Student: The target is a carrier domain-containing protein from an Acidobacteriota bacterium: MSSIEMVEDIKRLIIELKPEVAGKVNDEARLQSEIGLTSVEIIDLVIAAEDEFEIEIPDDDTGELMDATVLDLALRVKSLISV

The starting nanobody is: QVQLVESGGGLVQAGDSLTLSCAASGRTSSIYVMGWFRQHPGKEREFVASIHLRSRKAYYADSVKGRFTISRDDVKNMVYLQMNSLKPEDTAVYYCAASESKYLFLSESQVDYWGQGTQVTVSS

Co-folded model of the target and the binder:
């Protein structure tokens, strides 16, 4: 799976979780400070990604991802699949 | 079609610890999130903690963060709330809650099944 495909999948998950932020979602947007996801919504996004890609995202990574960009999350998810 | 039974409530002193348990039975395969709410005398129920059963990721109200820990048992369909450093303001009826929603965010309206409640009283 390419990085481009993963980014589009992450965007889809964000919009499914919180449709009202769709206009703010882009590769470089920060999850919390720019898109406006709350901490619990970001945890739910991580859970959705774990379910979608059949991976486990460690709690330490979840904390680091709290105000990461969409691209940062996509790259982290992709790295957990390829191993 | 899901039944929730709480246990472990009681009277303790400020600073004590207490563990609440919730047993889920019935058609539990549709339950993705379990949690705890509490109701202070004369107040509405308020969220305490939730856990996503598959991932075990948890979320806490600010008032209990760092003091309470929610966890689950792999084998017995049990969810636990470990309550440390209890304060008189933690006195409430604690309700186990379960949801068929996949999201860890658990508002009262998202709860599909409630337990009967267990009293926790923290004396000063």
């Amino acid at each position: 799976m390419s990085s481009i495909e993963m980014v589009e999948d992450i965007k889809r998950l964000i919009i499914e979780l919180k449709p009202e932020v769709a206009g703010k979602v882009n590769d470089e947007a920060r999850l919390q400070s720019e898109i406006g996801l709350t901490s619990v919504e970001i945890i739910d996004l991580v859970i959705a990604a774990e379910d979608e890609f059949e991976i486990e995202i460690p709690d330490d990574d979840t904390g680091e991802l709290m105000d990461a960009t969409v691209l940062d999350l996509a790259l982290r998810v992709k790295s957990l699949i390829s191993v | 079609q899901v039944q929730l039974v709480e246990s472990g409530g009681g009277l303790v002193q400020a600073g004590d610890s207490l563990t609440l348990s919730c047993a889920a039975s019935g058609r539990t395969s549709s339950i993705y999130v379990m949690g705890w709410f509490r109701q202070h005398p004369g107040k509405e129920r308020e969220f305490v903690a939730s856990i996503h059963l598959r991932s075990r990721k948890a979320y806490y109200a600010d008032s209990v963060k760092g003091r309470f820990t929610i966890s689950r048992d792999d084998v017995k369909n049990m969810v636990y709330l470990q309550m440390n450093s209890l304060k008189p303001e933690d006195t409430a009826v604690y309700y186990c809650a379960a949801s068929e929603s996949k999201y860890l965010f658990l508002s009262e309206s998202q709860v599909d099944y409630w337990g009967q409640g267990t009293q926790v009283t923290v004396s000063s």

Where do they meet?

Tutor: On a mostly helical target patch, where Val40, Ile43 and Ile47 lie among acidic Asp44, Glu50, Asp51 and Asp59. The binder uses CDR2, around positions 52–59, and CDR3, around 102–108, numbered sequentially rather than by an antibody scheme. All structures and binding effects here are computed, not measured.

Student: Binder Ser55 grazes target Ile47 and Glu50; Phe105 touches target Val40 and hydrogen-bonds to Asp44 through its backbone. Does Ser55→Asn + Phe105→Leu hurt binding?

Tutor: Yes, it hurts predicted binding. No reliable pose emerges to explain why.

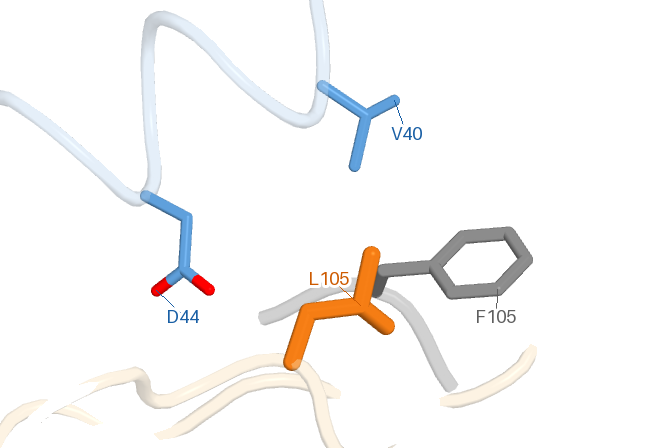
Phe105→Leu near target Val40 and Asp44, with the old side chain gray, the new orange and target residues blue. Only one of the repeated predictions is pictured each time, with dashes for its possible hydrogen bonds; the discussion ignores those that don't recur across predictions.

Student: Binder Leu104 contacts target Ile43 and Ile47, its backbone bonding to Asp44. Is Leu104→Lys + Phe105→Leu bad news?

Tutor: Yes, modelled binding suffers. The pose is uncertain, but a charge against those isoleucines is plausibly costly.

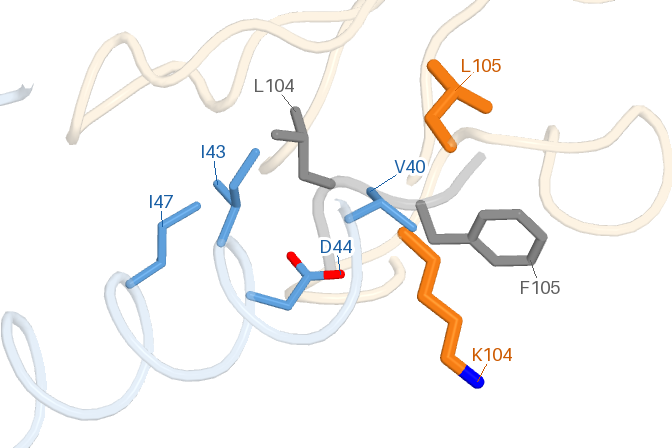
Leu104→Lys + Phe105→Leu overlaid on the earlier pose, near target Val40, Ile43 and Ile47.

Student: Binder Tyr103 rests against target Leu17 and Asp44. How does Tyr103→Asp + Phe105→Tyr look?

Tutor: Poor; predicted binding deteriorates. Without a trustworthy structure, repulsion from target Asp44 is only a guess.

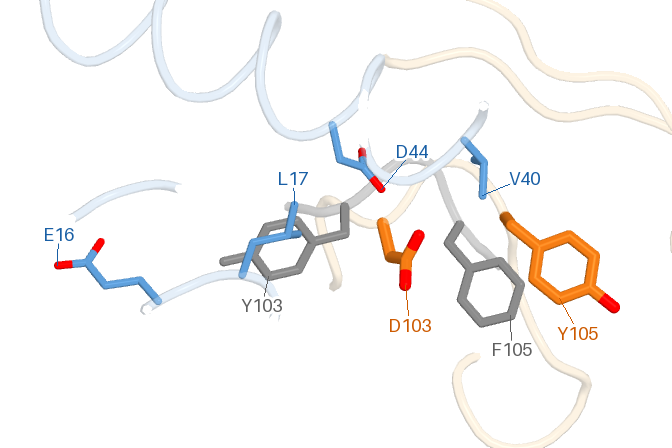
Tyr103→Asp + Phe105→Tyr overlaid on the earlier pose, near target Leu17, Val40 and Asp44.

Student: Binder Arg54 salt-bridges target Asp51, and binder Tyr59 covers target Val40. Does Arg54→Asn + Tyr59→Arg hurt?

Tutor: Yes, computed binding weakens. The placement is unclear, though neutral asparagine cannot keep that salt bridge.

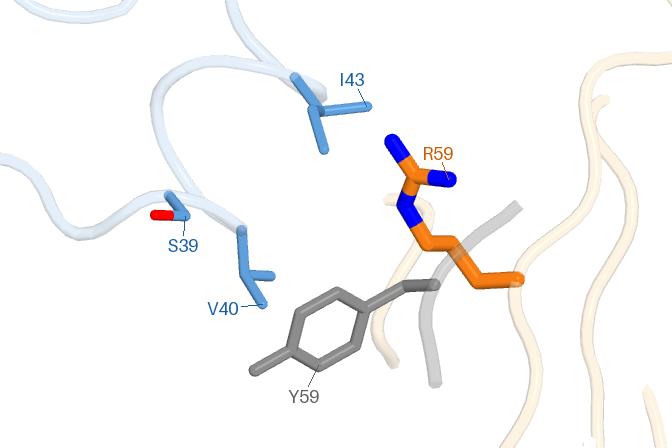
Tyr59→Arg near target Ser39, Val40 and Ile43.

Student: Binder Lys102 brushes target Asp44. Is Arg54→Asn + Lys102→Tyr bad news?

Tutor: Yes, predicted binding suffers, with no settled pose. Removing two positive charges may reduce attraction to this acidic site.

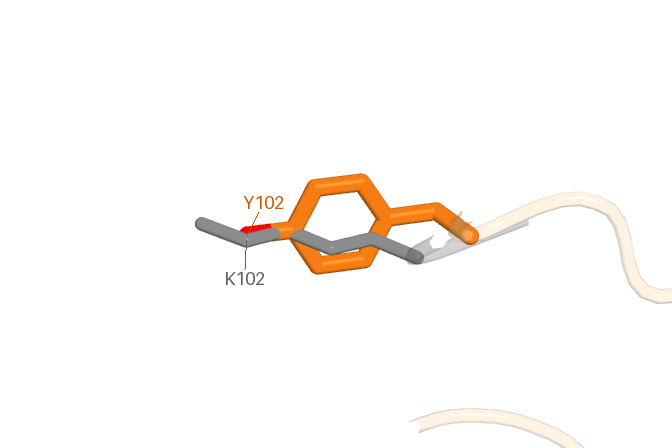
Lys102→Tyr overlaid on the earlier pose, with no target residue close enough to draw.

Student: How about Ser55→Thr + Tyr59→His, beside target Ile47 and Val40 respectively?

Tutor: Poor; modelled binding falls. The geometry is unresolved, but histidine might cover the valine less well.

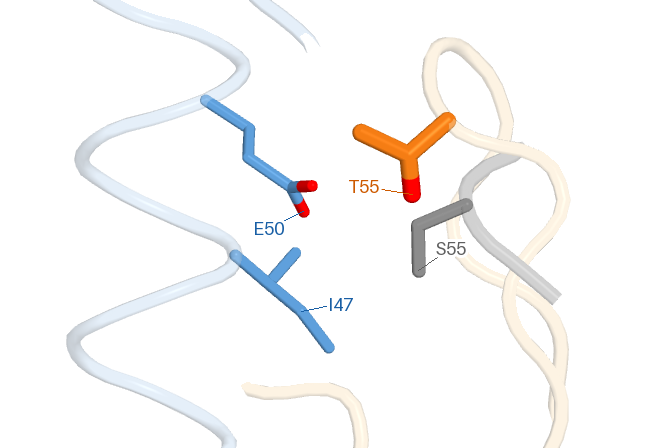
Ser55→Thr near target Ile47 and Glu50.

Student: Binder Lys57 lies across target Ile43, Val46 and Ile47, salt-bridges Glu50 and Asp59, and hydrogen-bonds to target Ile57's backbone. Does Lys57→Ala + Leu104→Ile hurt?

Tutor: Yes, predicted binding drops, and no dependable pose remains. Alanine probably forfeits that network, though the isoleucine could contribute.

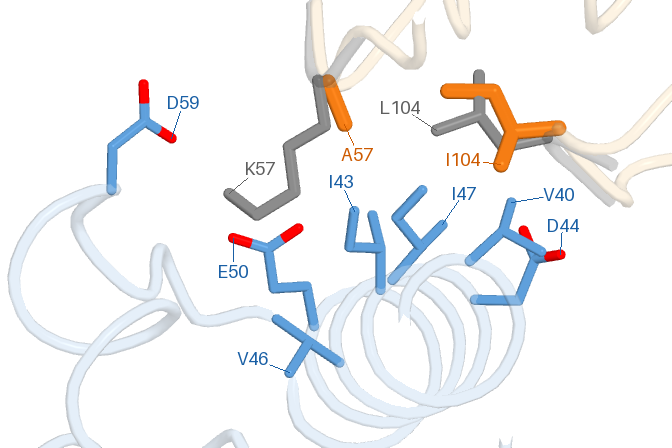
Lys57→Ala + Leu104→Ile overlaid on the earlier pose, near target Ile43, Ile47, Glu50 and Asp59.

Student: Is Tyr59→Asn + Tyr103→Met, replacing the rings on target Val40 and Leu17, bad news?

Tutor: Yes, computed binding suffers. Lost aromatic packing may matter, but the arrangement is too uncertain to tell.

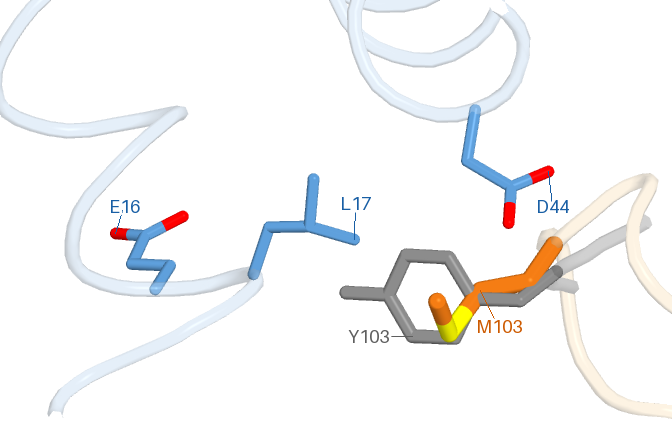
Tyr103→Met near target Glu16, Leu17 and Asp44.

Student: Binder Ala58 just reaches target Ile43. How does Ser55→Thr + Ala58→Thr look?

Tutor: Poor; predicted binding declines, with no clear pose or explanation. The start remains the best design so far.

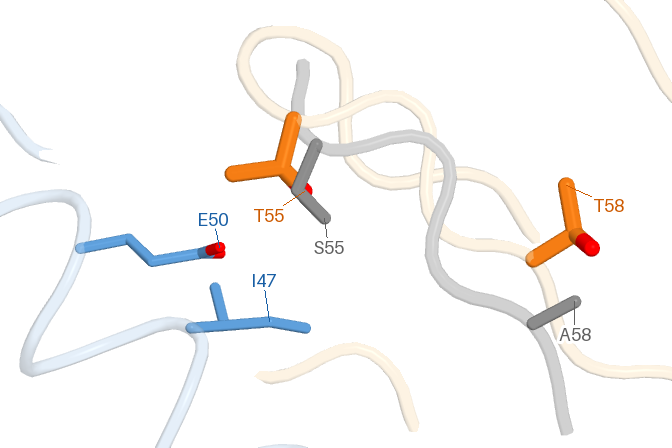
Ser55→Thr + Ala58→Thr near target Ile47 and Glu50.

Student: Binder Ser55 and Leu104 both border target Ile47. Does Ser55→His + Leu104→Phe hurt?

Tutor: No, it helps predicted binding, and both are kept. His55 packs against target Ile47, Glu50 and Asp51, hydrogen-bonding to both acids. Phe104 adds target Val40, where binder Leu106 replaces Phe105 as a contact. Fuller coverage probably helps, but neither substitution is isolated.

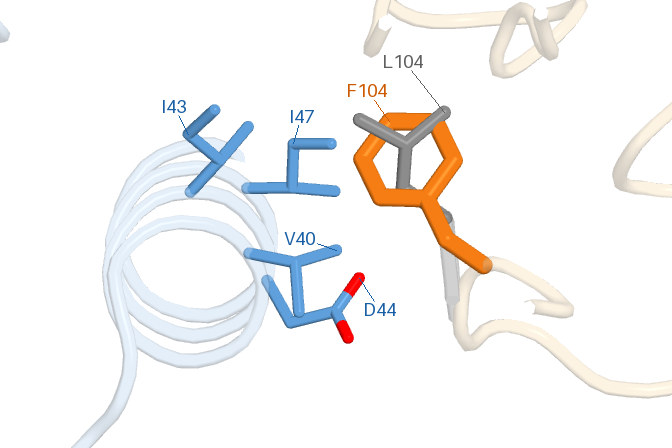
Leu104→Phe near target Val40, Ile43, Asp44 and Ile47.

Student: Is His55→Ser + Tyr103→His + Phe104→Leu bad news? It reverses that pair and changes the ring on target Leu17.

Tutor: Yes, modelled binding suffers, so the previous design stays. No pose is convincing; losing His55's hydrogen bonds is one possible cause.

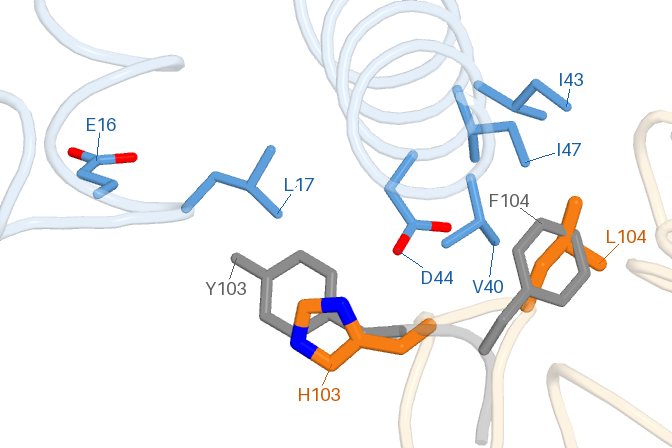
Phe104→Leu + Tyr103→His near target Leu17, Val40, Asp44 and Ile47.

Student: Binder Arg54 still pairs with target Asp51, and Tyr103 meets target Leu17 and Asp44. How does Arg54→Lys + Tyr103→Arg look?

Tutor: Promising: predicted binding improves, and both carry forward. Lys54 keeps the salt bridge. Arg103 retains the packing and hydrogen-bonds to the backbones of target Glu16 and Leu17. Its charge probably suits the acidic surroundings.

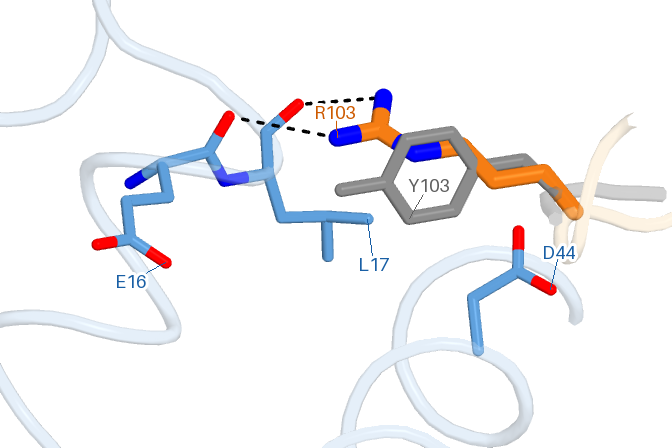
Tyr103→Arg near target Glu16, Leu17 and Asp44.

Student: Binder Lys102 now salt-bridges target Asp51, Phe104 spans the hydrophobic patch, and Glu108 has no lasting contact. Does Lys102→Gln + Phe104→Leu + Glu108→Pro hurt?

Tutor: No, it helps computed binding, giving the best design so far. Yet Gln102 only skims target Asp44, Leu104 loses target Val40, and Pro108 makes no steady contact. Binder Phe105 takes over from Leu106 on that valine, His55 loses its bond to target Glu50, and Lys57 leaves target Val46. These contacts don't explain the gain.

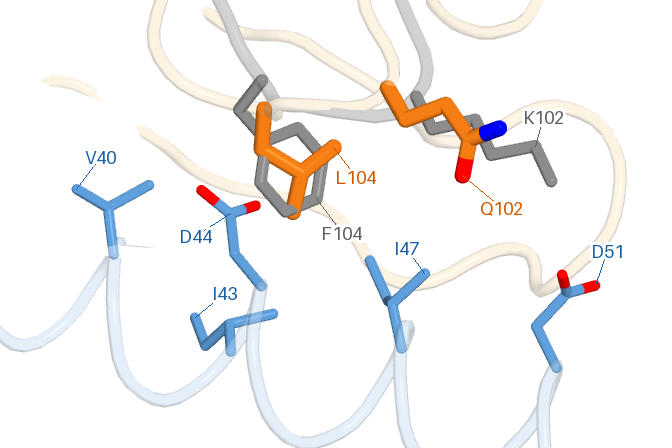
Phe104→Leu + Lys102→Gln near target Val40, Asp44, Ile47 and Asp51.

Student: Is Lys57→Glu + Tyr59→Glu + Arg103→Lys bad news? On the target, the first position engages Glu50 and Asp59, the second Val40, and the third Leu17 and Asp44.

Tutor: Yes, predicted binding suffers greatly, and the variant is dropped. There is no credible pose, but two new acids facing an acidic surface probably cause repulsion.

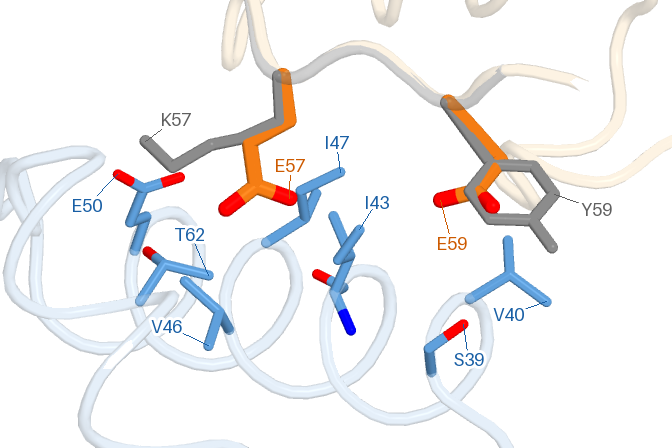
Lys57→Glu + Tyr59→Glu overlaid on the earlier pose, near target Val40, Ile43 and Glu50.

Student: Binder Leu104 sits on target Ile43 and Ile47, while Leu106 lacks a steady partner. How does Leu104→Met + Leu106→Thr look?

Tutor: Promising: modelled binding improves, and both stay. Met104 contacts target Val40, Asp44 and Ile47, and Thr106 replaces binder Phe105 against the valine. His55 regains its bond to target Glu50, and Tyr59 reaches target Ser39. The loops may simply sit better together.

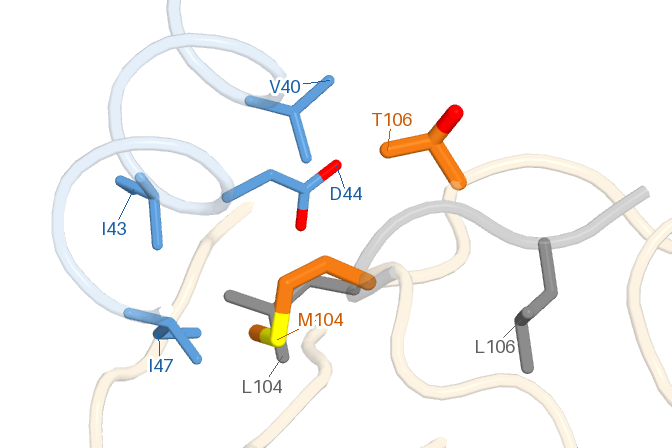
Leu104→Met + Leu106→Thr near target Val40, Ile43, Asp44 and Ile47.

Student: With Met104 placed that way and binder Ala58 grazing target Ile43, does Ala58→Ser + Met104→Leu hurt?

Tutor: No, it helps predicted binding, and both are retained. Ser58 remains marginal, while Leu104 covers target Val40, Ile43 and Ile47 and keeps its backbone bond to Asp44. Branched leucine may fit better here, though serine's share is unknown.

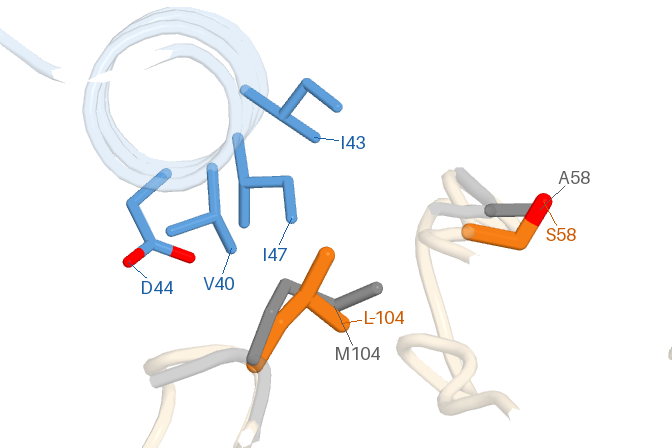
Met104→Leu + Ala58→Ser near target Val40, Ile43, Asp44 and Ile47.

Student: Which design is best overall?

Tutor: That one, with a confidently modelled interface and far better predicted binding than the start. It carries Arg54→Lys + Ser55→His + Ala58→Ser + Lys102→Gln + Tyr103→Arg + Leu106→Thr + Glu108→Pro.

Its sequence is: QVQLVESGGGLVQAGDSLTLSCAASGRTSSIYVMGWFRQHPGKEREFVASIHLKHRKSYYADSVKGRFTISRDDVKNMVYLQMNSLKPEDTAVYYCAASESQRLFTSPSQVDYWGQGTQVTVSS

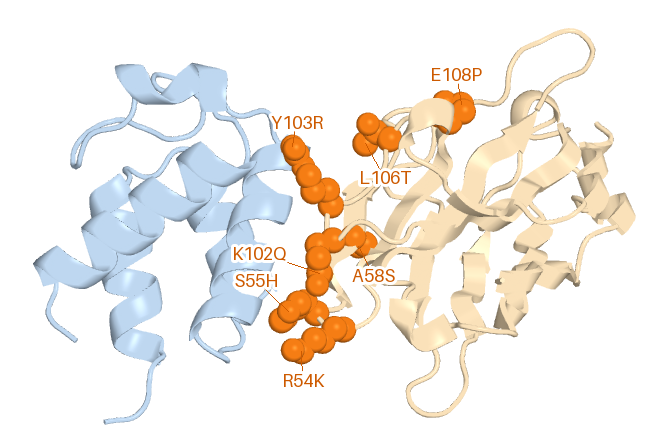
The final complex, target pale blue and binder pale orange, with side chains that differ from the start as orange spheres.

Student: So what does this target want from a binder?

Tutor: The predictions favor hydrophobic coverage ringed by positive and hydrogen-bonding side chains. Centrally, binder Leu104 covers target Val40, Ile43 and Ile47, helped by binder His52, Tyr59 and Thr106. Phenylalanine and methionine at 104 also appear in improved variants, each keeping the backbone bond to target Asp44.

Around the rim, binder Lys54 pairs with target Asp51, Lys57 with target Glu50 and Asp59, and Arg103, in the final model, with target Glu41 and Asp44. Binder His55 hydrogen-bonds to target Glu50 and Asp51.

The predictions disfavor acids at binder positions 57, 59 and 103, lysine at 104, and losing the positive charge at 54 or 57. Every variant combines substitutions, so these preferences for individual positions remain inferences.